The target was the bacterial large ribosomal subunit protein uL6.

Target sequence: MSRIGKLPVSVPAGVEVSINGNEVTVKGPKGELTRSFYSALTIEQAEDNSIVVTRPDDERESRAQHGLTRTLINNMVIGVSEGYSKTLELVGVGYRAAVKGDKLEMNLGFSHPVIVEKPEGINFECPDQAKIVVSGIDKQQVGQVAADIRKWRKPEPYKGKGIRYQGEHIRRKEGKTAK

Starting antibody Fv, numbered sequentially along each chain: VH: QVQLVQSGAEVKKPGASVKVSCKASGYTFTDHFMSWVRQAPGQGLEWMGVINNSIGTYYAQKLQGRVTMTTDTSTSTAYMELRSLRSDDTAVYYCARSDTFVMDVWGQGTTVTVSS VL: DIQMTQSPSSLSASVGDRVTITCRASEDISNELSWYQQKPGKAPKLLIYAASTLQTGVPSRFSGSGSGTDFTLTISSLQPEDFATYYCQQSYNGATFGQGTKLEIK

Here is the predicted structure of the unmutated complex.
Amino acid sequence: MSRIGKLPVSVPAGVEVSINGNEVTVKGPKGELTRSFYSALTIEQAEDNSIVVTRPDDERESRAQHGLTRTLINNMVIGVSEGYSKTLELVGVGYRAAVKGDKLEMNLGFSHPVIVEKPEGINFECPDQAKIVVSGIDKQQVGQVAADIRKWRKPEPYKGKGIRYQGEHIRRKEGKTAK
Amino acid sequence: QVQLVQSGAEVKKPGASVKVSCKASGYTFTDHFMSWVRQAPGQGLEWMGVINNSIGTYYAQKLQGRVTMTTDTSTSTAYMELRSLRSDDTAVYYCARSDTFVMDVWGQGTTVTVSS
Amino acid sequence: DIQMTQSPSSLSASVGDRVTITCRASEDISNELSWYQQKPGKAPKLLIYAASTLQTGVPSRFSGSGSGTDFTLTISSLQPEDFATYYCQQSYNGATFGQGTKLEIK
């Protein structure tokens, strides 16, 4: 019971799952993802079309791999059906972003703009000059690309200037004394 | 243990190009930027630019148009190519793992000599 | 571009001395200042980042202070292995190194 007690992965209509040993392919309206998982796990599609991951024992590594694999498969299913996005906000005078063709151009207070070429599987949108939306079907890739963009100008603790995740709480230091 | 190992010394003529490699180990390559810094004989450090895992580059203004930085994630290797070499490009060239512009681990350096 | 001015350009001191090196930025860089040590024939080594944060593995006799435009590196008790050139570097807008301070042990 506890070995398969994690909630099965729900598969919505429009998503097709193909399992070959430890290789899982999911196809949906937004695309297709394929990944291979820890070889000691059993991955099967149940009668209700949900995906069930079973570990071989209760050892620490098996428990860790079990939880990780269930999460990663769930992310693939959501990615190909709904997609993932992260929104970044630019805070600061003169901080701006725009999509120009297949490139993201960022003005971040440096002497010239930072140019980011669109990675395969990623789309950029700028709803306004202060926002960047990073989207794609691979949750890890979307998160990584957003994190890499944010690293160009991390939020500073006094005025919060920089690139932040939308809704990110920036711990502010006392900033009323002379800078 | 984090290491950056650079390619060997180069001797070039004016007008040529040089491409220096920097192989990283001991960390997740894609989690960090890579900076390039050079030092002419008897001179201080000059930052050349930085690359963030092919997501973006930012070059020193002096080198715009002459420098290209790239990475190969599959081999955890960074590259710096400097074109249209001049004698004042003679220097030791360093790669350095960085958190944006802060350089915490350095390669051993690559001597590039440009002589007619 | 942000200019970084170090002083002094060179310094002689004895083992056990307290040594202070200063660095001034041409504009406000908040705390985005790092210090590097370079020995002859070797790559630079990061000592301090974010003005005052000691890099892992660096001896506690090294300390940094300052914010805005004025920054200081202090070696509280100079050791023979501290013979080197020291560089400050701003990380606020690209990277700019100071011209260096050569420290010689008497």
């Amino acid at each position: 019971m506890s070995r398969i007690g994690k909630l099965p992965v729900s598969v919505p209509a429009g998503v097709e799952v193909s399992i070959n040993g430890n290789e899982v392919t999911v196809k949906g309206p937004k695309g297709e993802l394929t990944r291979s998982f820890y070889s000691a796990l059993t991955i099967e599609q149940a009668e209700d079309n949900s995906i069930v991951v079973t570990r071989p024992d209760d050892e620490r590594e098996s428990r860790a791999q079990h939880g990780l694999t269930r999460t990663l498969i769930n992310n693939m299913v959501i990615g190909v059906s709904e997609g993932y996005s992260k929104t970044l906000e630019l805070v600061g005078v003169g901080y701006r972003a725009a999509v120009k063709g297949d490139k993201l151009e960022m003005n971040l207070g440096f002497s010239h703009p930072v140019i980011v070429e669109k990675p395969e599987g990623i789309n950029f949108e700028c709803p306004d000059q202060a926002k960047i939306v990073v989207s794609g079907i691979d949750k890890q890739q979307v998160g990584q690309v957003a994190a890499d963009i944010r690293k160009w100008r991390k939020p500073e603790p006094y005025k919060g200037k920089g690139i932040r995740y939308q809704g990110e709480h920036i711990r502010r230091k006392e900033g009323k004394t002379a800078k | 243990q984090v290491q950056l190992v650079q390619s060997g010394a180069e001797v070039k003529k004016p007008g040529a190009s040089v491409k220096v490699s920097c192989k990283a180990s001991g960390y997740t390559f894609t989690d960090h930027f890579m900076s390039w810094v050079r030092q002419a004989p008897g001179q201080g450090l000059e930052w050349m630019g930085v690359i963030n895992n092919s997501i973006g580059t930012y070059y020193a203004q002096k080198l715009q148009g002459r420098v290209t930085m790239t990475t190969d994630t599959s081999t955890s290797t960074a590259y710096m190519e400097l074109r249209s070499l001049r004698s004042d490009d003679t220097a030791v060239y360093y790669c350095a793992r960085s958190d944006t512009f802060v350089m915490d681990v350095w390669g051993q350096g690559t001597t590039v000599t440009v002589s007619s | 571009d942000i200019q970084m001015t170090q002083s002094p350009s060179s310094l002689s001191a004895s083992v056990g001395d307290r040594v202070t090196i200063t660095c001034r930025a041409s504009e406000d860089i908040s705390n985005e200042l790092s210090w590097y040590q370079q020995k002859p024939g070797k790559a630079p080594k990061l000592l301090i980042y974010a003005a005052s944060t000691l890099q892992t593995g660096v001896p506690s006799r090294f300390s940094g202070s300052g914010s805005g435009t004025d920054f200081t590196l202090t070696i509280s008790s100079l050791q023979p292995e501290d013979f080197a050139t020291y560089y400050c570097q701003q990380s606020y807008n690209g990277a700019t190194f100071g011209q260096g301070t050569k420290l010689e042990i008497k």

All structures and binding outcomes described here are computational predictions, and none was measured.

The first design made the heavy-chain swap F33Y in CDR-H1, where Phe33 rested against target Lys151 and Trp152. The change was predicted to impair binding. Tyr33 kept those contacts and added a hydrogen bond to the backbone of target Asp148, so the contacts alone do not explain the loss. The parent sequence was retained.

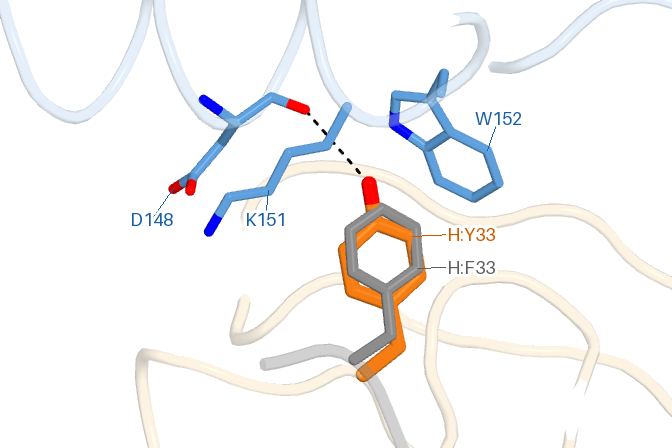
Heavy-chain F33Y near target Asp148, Lys151 and Trp152, with the old side chain gray, the new one orange and target residues blue. In every panel, a dashed line is a polar contact in that particular model; the text counts only contacts that most of the models share.

Next came heavy-chain F101Y + light-chain N93Q. Both original residues, one in each CDR3, touched target Phe110, and Asn93 also hydrogen-bonded to the backbone of target Ser111. The pair underperformed in silico and was dropped. Tyr101 added a bond to the target's Trp152 backbone, but Gln93 left Phe110 and Ser111 for Gly109. The longer amide may have overshot its niche, though neither swap was tested alone.

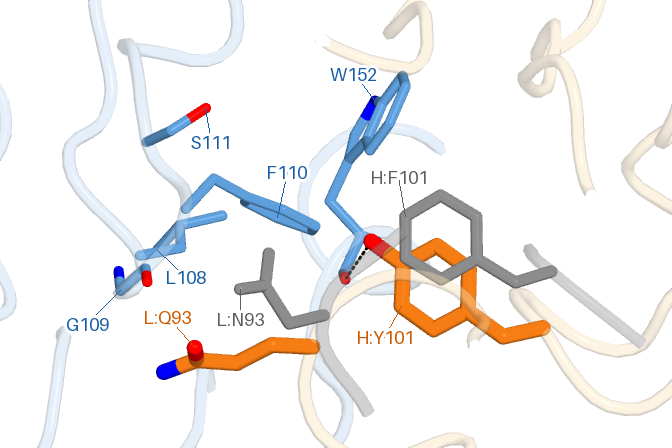
Light-chain N93Q + heavy-chain F101Y around target Gly109, Phe110, Ser111 and Trp152.

Heavy-chain N52W + Y59N altered CDR-H2. Asn52 had sat against target Asp148 and Trp152, bonding to the Asp148 backbone, while the backbone of Tyr59 bonded to target His112. By the model, this design was far less likely to bind. It could not be placed reliably on the target, so any explanation is tentative, but tryptophan may have been too bulky at position 52.

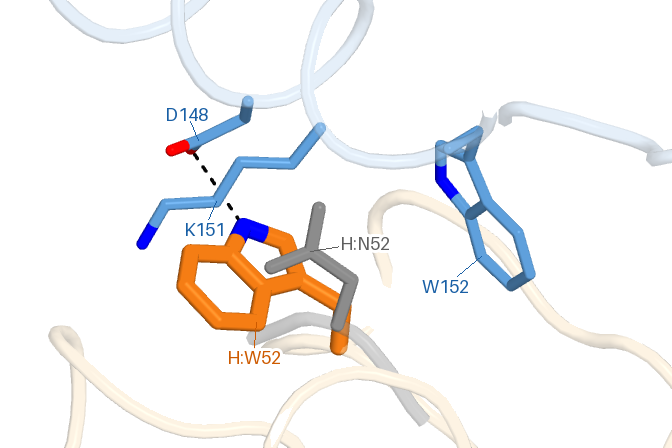
Heavy-chain N52W beside target Asp148, Lys151 and Trp152.

Heavy-chain F33I + light-chain N93W replaced the ring against target Lys151 and Trp152 and the amide at target Phe110 and Ser111. Together they were predicted to impair binding severely. Ile33 only grazed Lys151, while Trp93 spread across target Leu108, Phe110, Val114, Trp152 and Arg153. The antibody shifted, and heavy-chain Tyr58 and Tyr59 lost their bonds to target Ser111 and His112. The new contacts probably did not repay that disruption, and the parent sequence stood.

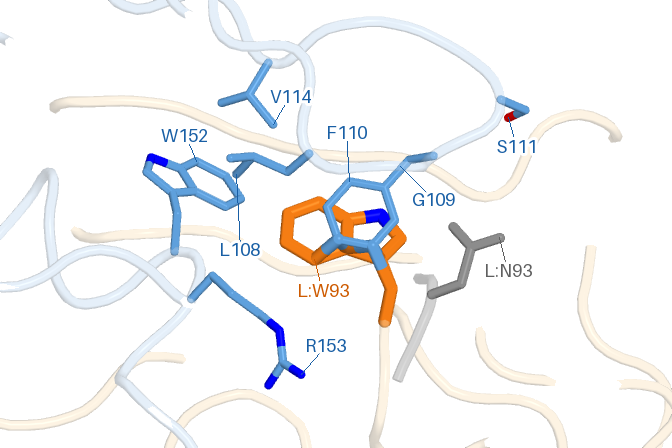
Light-chain N93W among target Leu108, Phe110, Ser111, Val114, Trp152 and Arg153.

The heavy-chain swap I55Y changed a CDR-H2 residue nestled among target Val116, Val145, Asp148 and Ile149. It outperformed the parent sequence in silico. Tyr55 reached target Glu117 and Pro119, hydrogen-bonded to Asp148, and paired its backbone with that of Glu117. Engaging the target's strand while still touching the helix at Asp148 plausibly accounted for the gain. This design became the parent sequence.

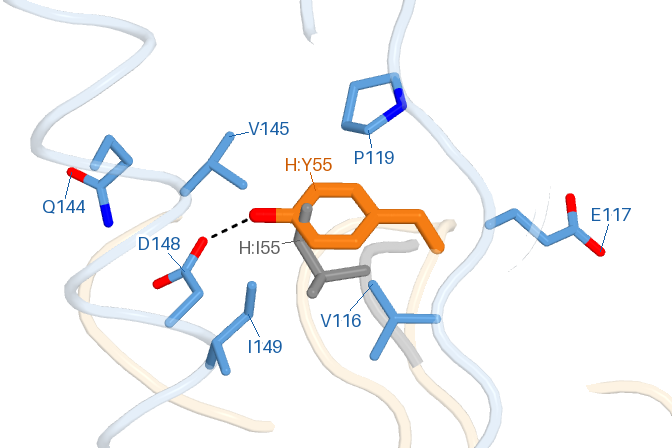
Heavy-chain I55Y with target Val116, Glu117, Pro119, Val145, Asp148 and Ile149.

Heavy-chain F33E + Y58D exchanged aromatic rings for acids. Phe33 had covered target Lys151 and Trp152, and Tyr58, in CDR-H2, had lain against target Phe110, His112 and Trp152 while bonding to the Ser111 backbone. The design underperformed badly in silico. The antibody bound in a different modelled pose, with Glu33 salt-bridging to target Arg153 and Asp58 bonding to Ser111. Neither acid touched Trp152, suggesting that the new polar contacts were a poor substitute for aromatic packing.

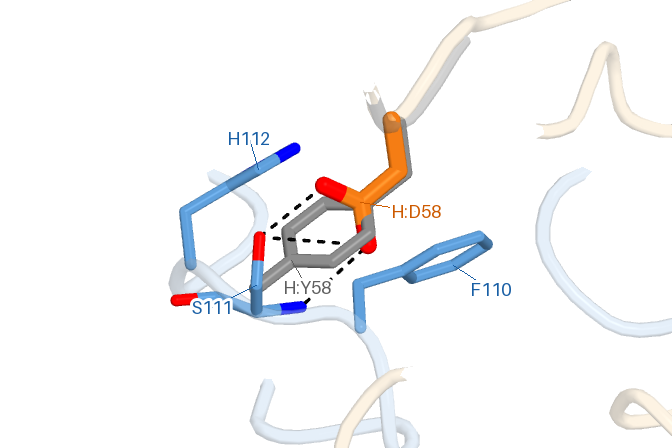
Heavy-chain Y58D near target Phe110, Ser111 and His112, with the old binder overlaid on the new pose.

In heavy-chain T57L + Y58H, the Tyr58 ring at target Phe110, His112 and Trp152 was replaced along with Thr57, which only brushed target Ile115 and Trp152. A large loss of binding was predicted, and no dependable pose emerged. The smaller, more polar histidine may have covered this surface poorly, although Leu57 could also have been responsible. The parent sequence was unchanged.

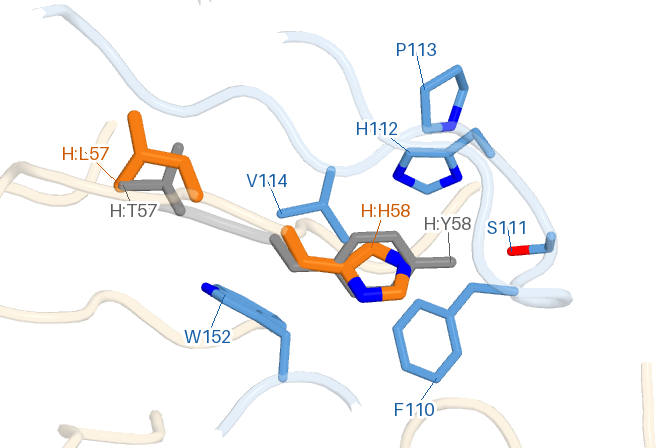
Heavy-chain T57L + Y58H facing target Phe110, Ser111, His112, Val114 and Trp152.

Another design combined heavy-chain N52Q + light-chain S30D. Asn52 now touched target Asp148 and bonded to its backbone, whereas Ser30, in CDR-L1, had no consistent partner. By the model, the combination was more likely to bind. Gln52 kept the Asp148 bond and both touched and hydrogen-bonded to target Trp152, and heavy-chain Tyr58 gained contact with target Val114. Asp30 made no lasting contact at this stage. Glutamine's extra reach was a plausible contributor, but it was not isolated, and both swaps entered the parent sequence.

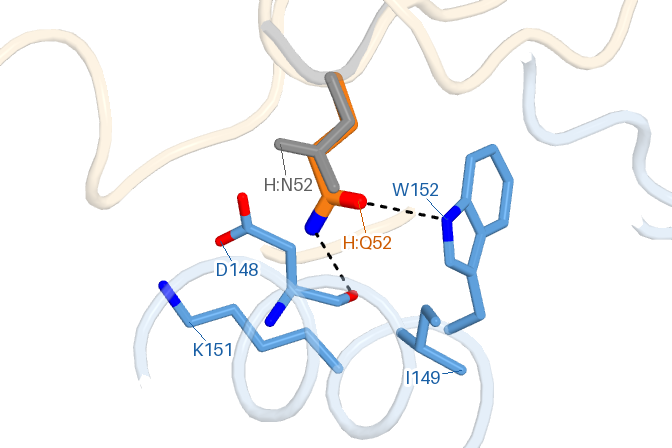
Heavy-chain N52Q next to target Asp148, Ile149, Lys151 and Trp152.

Heavy-chain V50I + Y55F enlarged a CDR-H2 valine that touched target Trp152 and removed the hydroxyl from Tyr55, which contacted target Glu117, Pro119 and Asp148. This design fell far short of the parent sequence in silico. Ile50 still met Trp152, and Phe55 kept Pro119 and the Glu117 backbone bond but lost Asp148. A salt bridge from heavy-chain Asp99 to target Lys154 also disappeared. Lost contact with Asp148 or crowding at position 50 could have contributed.

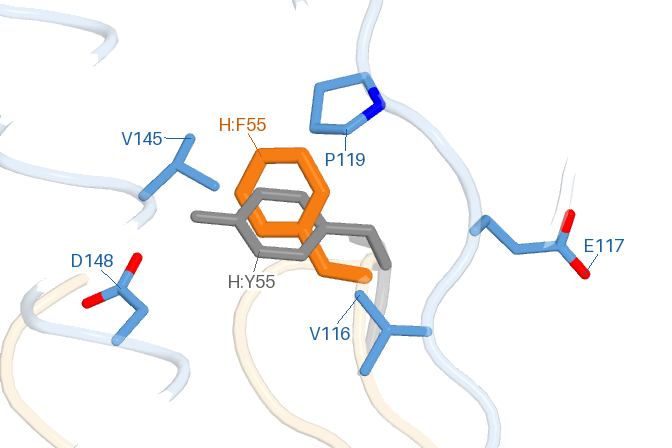
Heavy-chain Y55F among target Val116, Glu117, Pro119, Val145 and Asp148.

The heavy-chain swap F101S removed the CDR-H3 ring that leaned on target Phe110 and Trp152. It was predicted to impair binding sharply. Ser101 found no stable contact, and nearby heavy-chain Asp99 and Thr100 lost their links to target Lys154 and the Lys151 backbone. The ring probably both buried hydrophobic surface and held its loop in position, so Phe101 stayed.

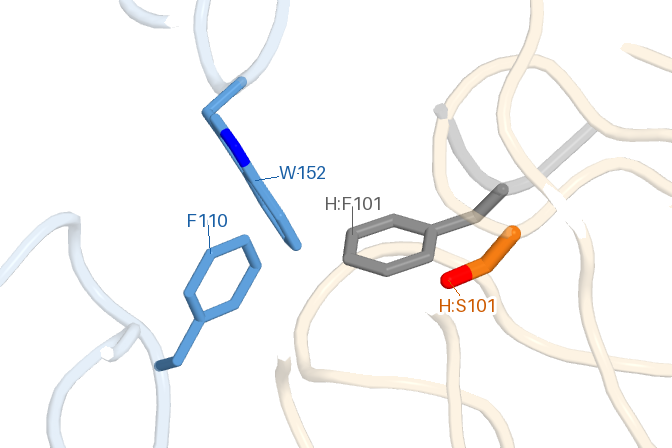
Heavy-chain F101S opposite target Phe110 and Trp152.

Heavy-chain Y55L + G56A revisited the tyrosine at target Glu117, Pro119 and Asp148, together with a glycine that skimmed target Ile115, Val116 and Trp152. The pair was predicted to improve binding. Leu55 fitted against Val116, Pro119 and Asp148 and preserved the Glu117 backbone bond, while Ala56 settled against Val116 and Trp152. Heavy-chain Tyr58 gained a bond to the target's His112 backbone, though heavy-chain Asn53 and Thr57 lost theirs to Asp148 and Ile115. Snugger nonpolar packing likely outweighed these losses, and a hydroxyl at position 55 was evidently dispensable here. Both swaps were carried forward.

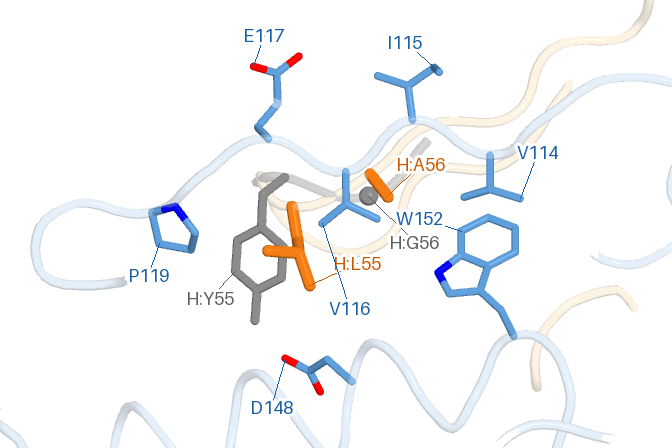
Heavy-chain Y55L + G56A against target Ile115, Val116, Glu117, Pro119, Asp148 and Trp152.

Heavy-chain Q52H + light-chain N93D replaced the amides that bonded, respectively, to target Asp148 and Trp152 and to target Ser111. The model rated this design much less likely to bind. His52 touched only Asp148 and made no hydrogen bond. Asp93 kept target Phe110 and the Ser111 backbone bond but lost the bond to that serine's side chain. Lost packing on Trp152 or a charge beside Phe110 may have been costly, and neither swap was kept.

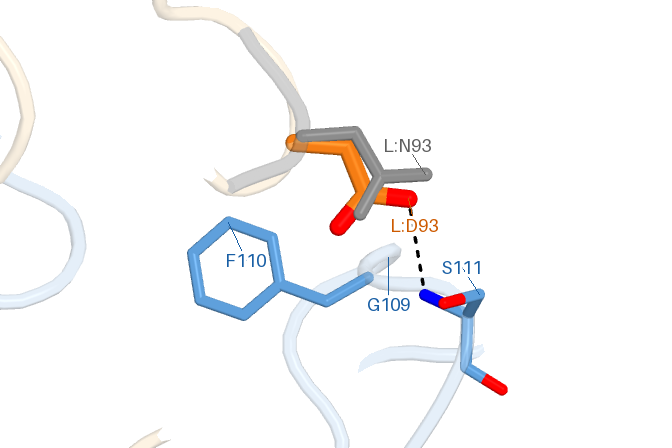
Light-chain N93D near target Gly109, Phe110 and Ser111.

Heavy-chain Q52I + light-chain D30S removed the glutamine at target Asp148 and Trp152 and reverted Asp30, which by now formed a salt bridge with target Lys176. Predicted binding was essentially unchanged. Ile52 touched both of glutamine's partners without hydrogen bonds, and Ser30 made no regular contact. Heavy-chain Thr30, Asn53 and Leu55 gained contacts with target Gln144, Asp148 and Val145, respectively, perhaps compensating. Filling the space beside Trp152 may have mattered more than bonding there. The parent sequence was retained.

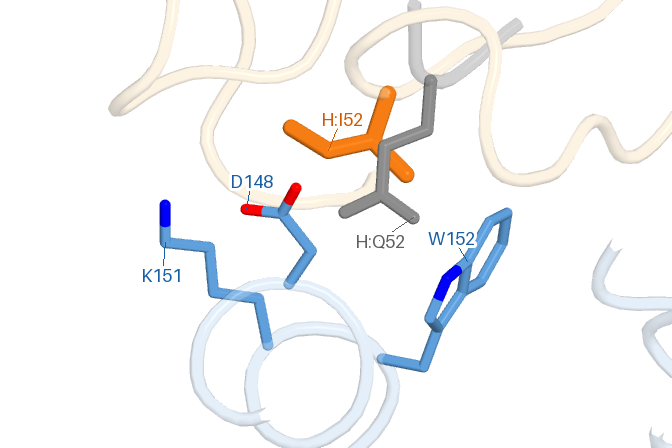
Heavy-chain Q52I beside target Asp148, Lys151 and Trp152.

The heavy-chain swap D99E lengthened the CDR-H3 acid that paired with target Lys154. It performed about as well as the parent sequence in silico and was not adopted. Glu99 had no persistent partner, suggesting that the salt bridge contributed little.

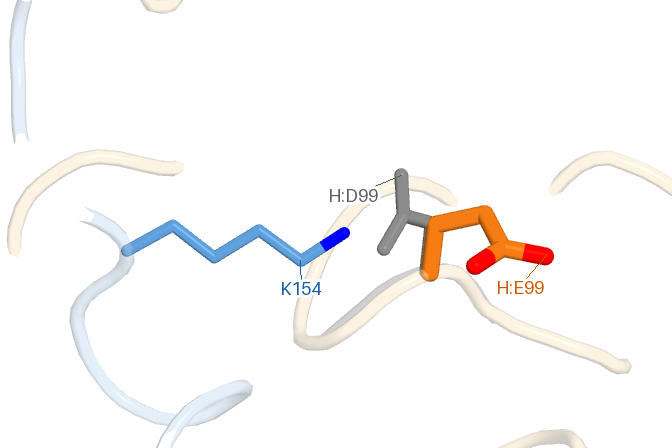
Heavy-chain D99E near target Lys154.

The best design overall carried heavy-chain N52Q + I55L + G56A and light-chain S30D. Its interface was modelled with confidence, and it was predicted to bind far better than the starting antibody.

Final sequence: VH: QVQLVQSGAEVKKPGASVKVSCKASGYTFTDHFMSWVRQAPGQGLEWMGVIQNSLATYYAQKLQGRVTMTTDTSTSTAYMELRSLRSDDTAVYYCARSDTFVMDVWGQGTTVTVSS VL: DIQMTQSPSSLSASVGDRVTITCRASEDIDNELSWYQQKPGKAPKLLIYAASTLQTGVPSRFSGSGSGTDFTLTISSLQPEDFATYYCQQSYNGATFGQGTKLEIK

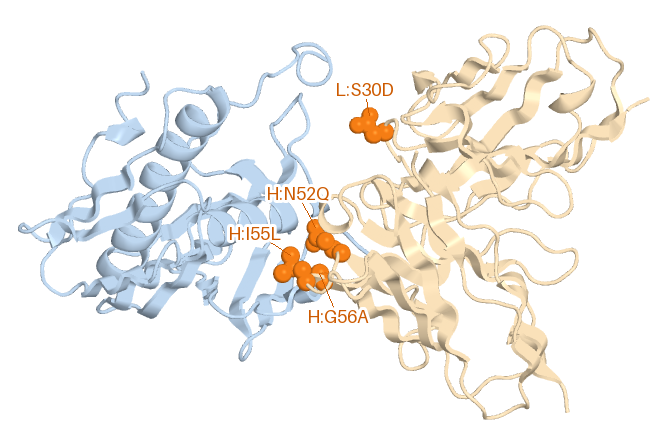
The final complex, with the target pale blue, the binder pale orange and side chains that differ from the start shown as orange spheres.

The predictions favored a binder that surrounded target Trp152 and Phe110 with aromatic side chains: heavy-chain Phe33, Tyr58 and Phe101. The evidence was cleanest at position 101, where serine alone was very damaging, and at position 33, where even an added hydroxyl hurt. Along target Val116, Pro119 and Asp148, the model preferred heavy-chain Leu55 with a small Ala56, keeping the backbone bond to target Glu117. Heavy-chain position 52 suited a medium-sized residue touching both Asp148 and Trp152, such as glutamine or isoleucine. Light-chain Asn93 offered a short, neutral amide for target Ser111, and every design that replaced it fared worse, though always with another swap present.

The predictions argued against trading the aromatic residues for small or acidic ones, and against designs with rings at heavy-chain position 52 or tryptophan at light-chain position 93. The salt bridges to target Lys154 and Lys176 appeared expendable, and extra hydrogen bonds did not by themselves ensure better predicted binding.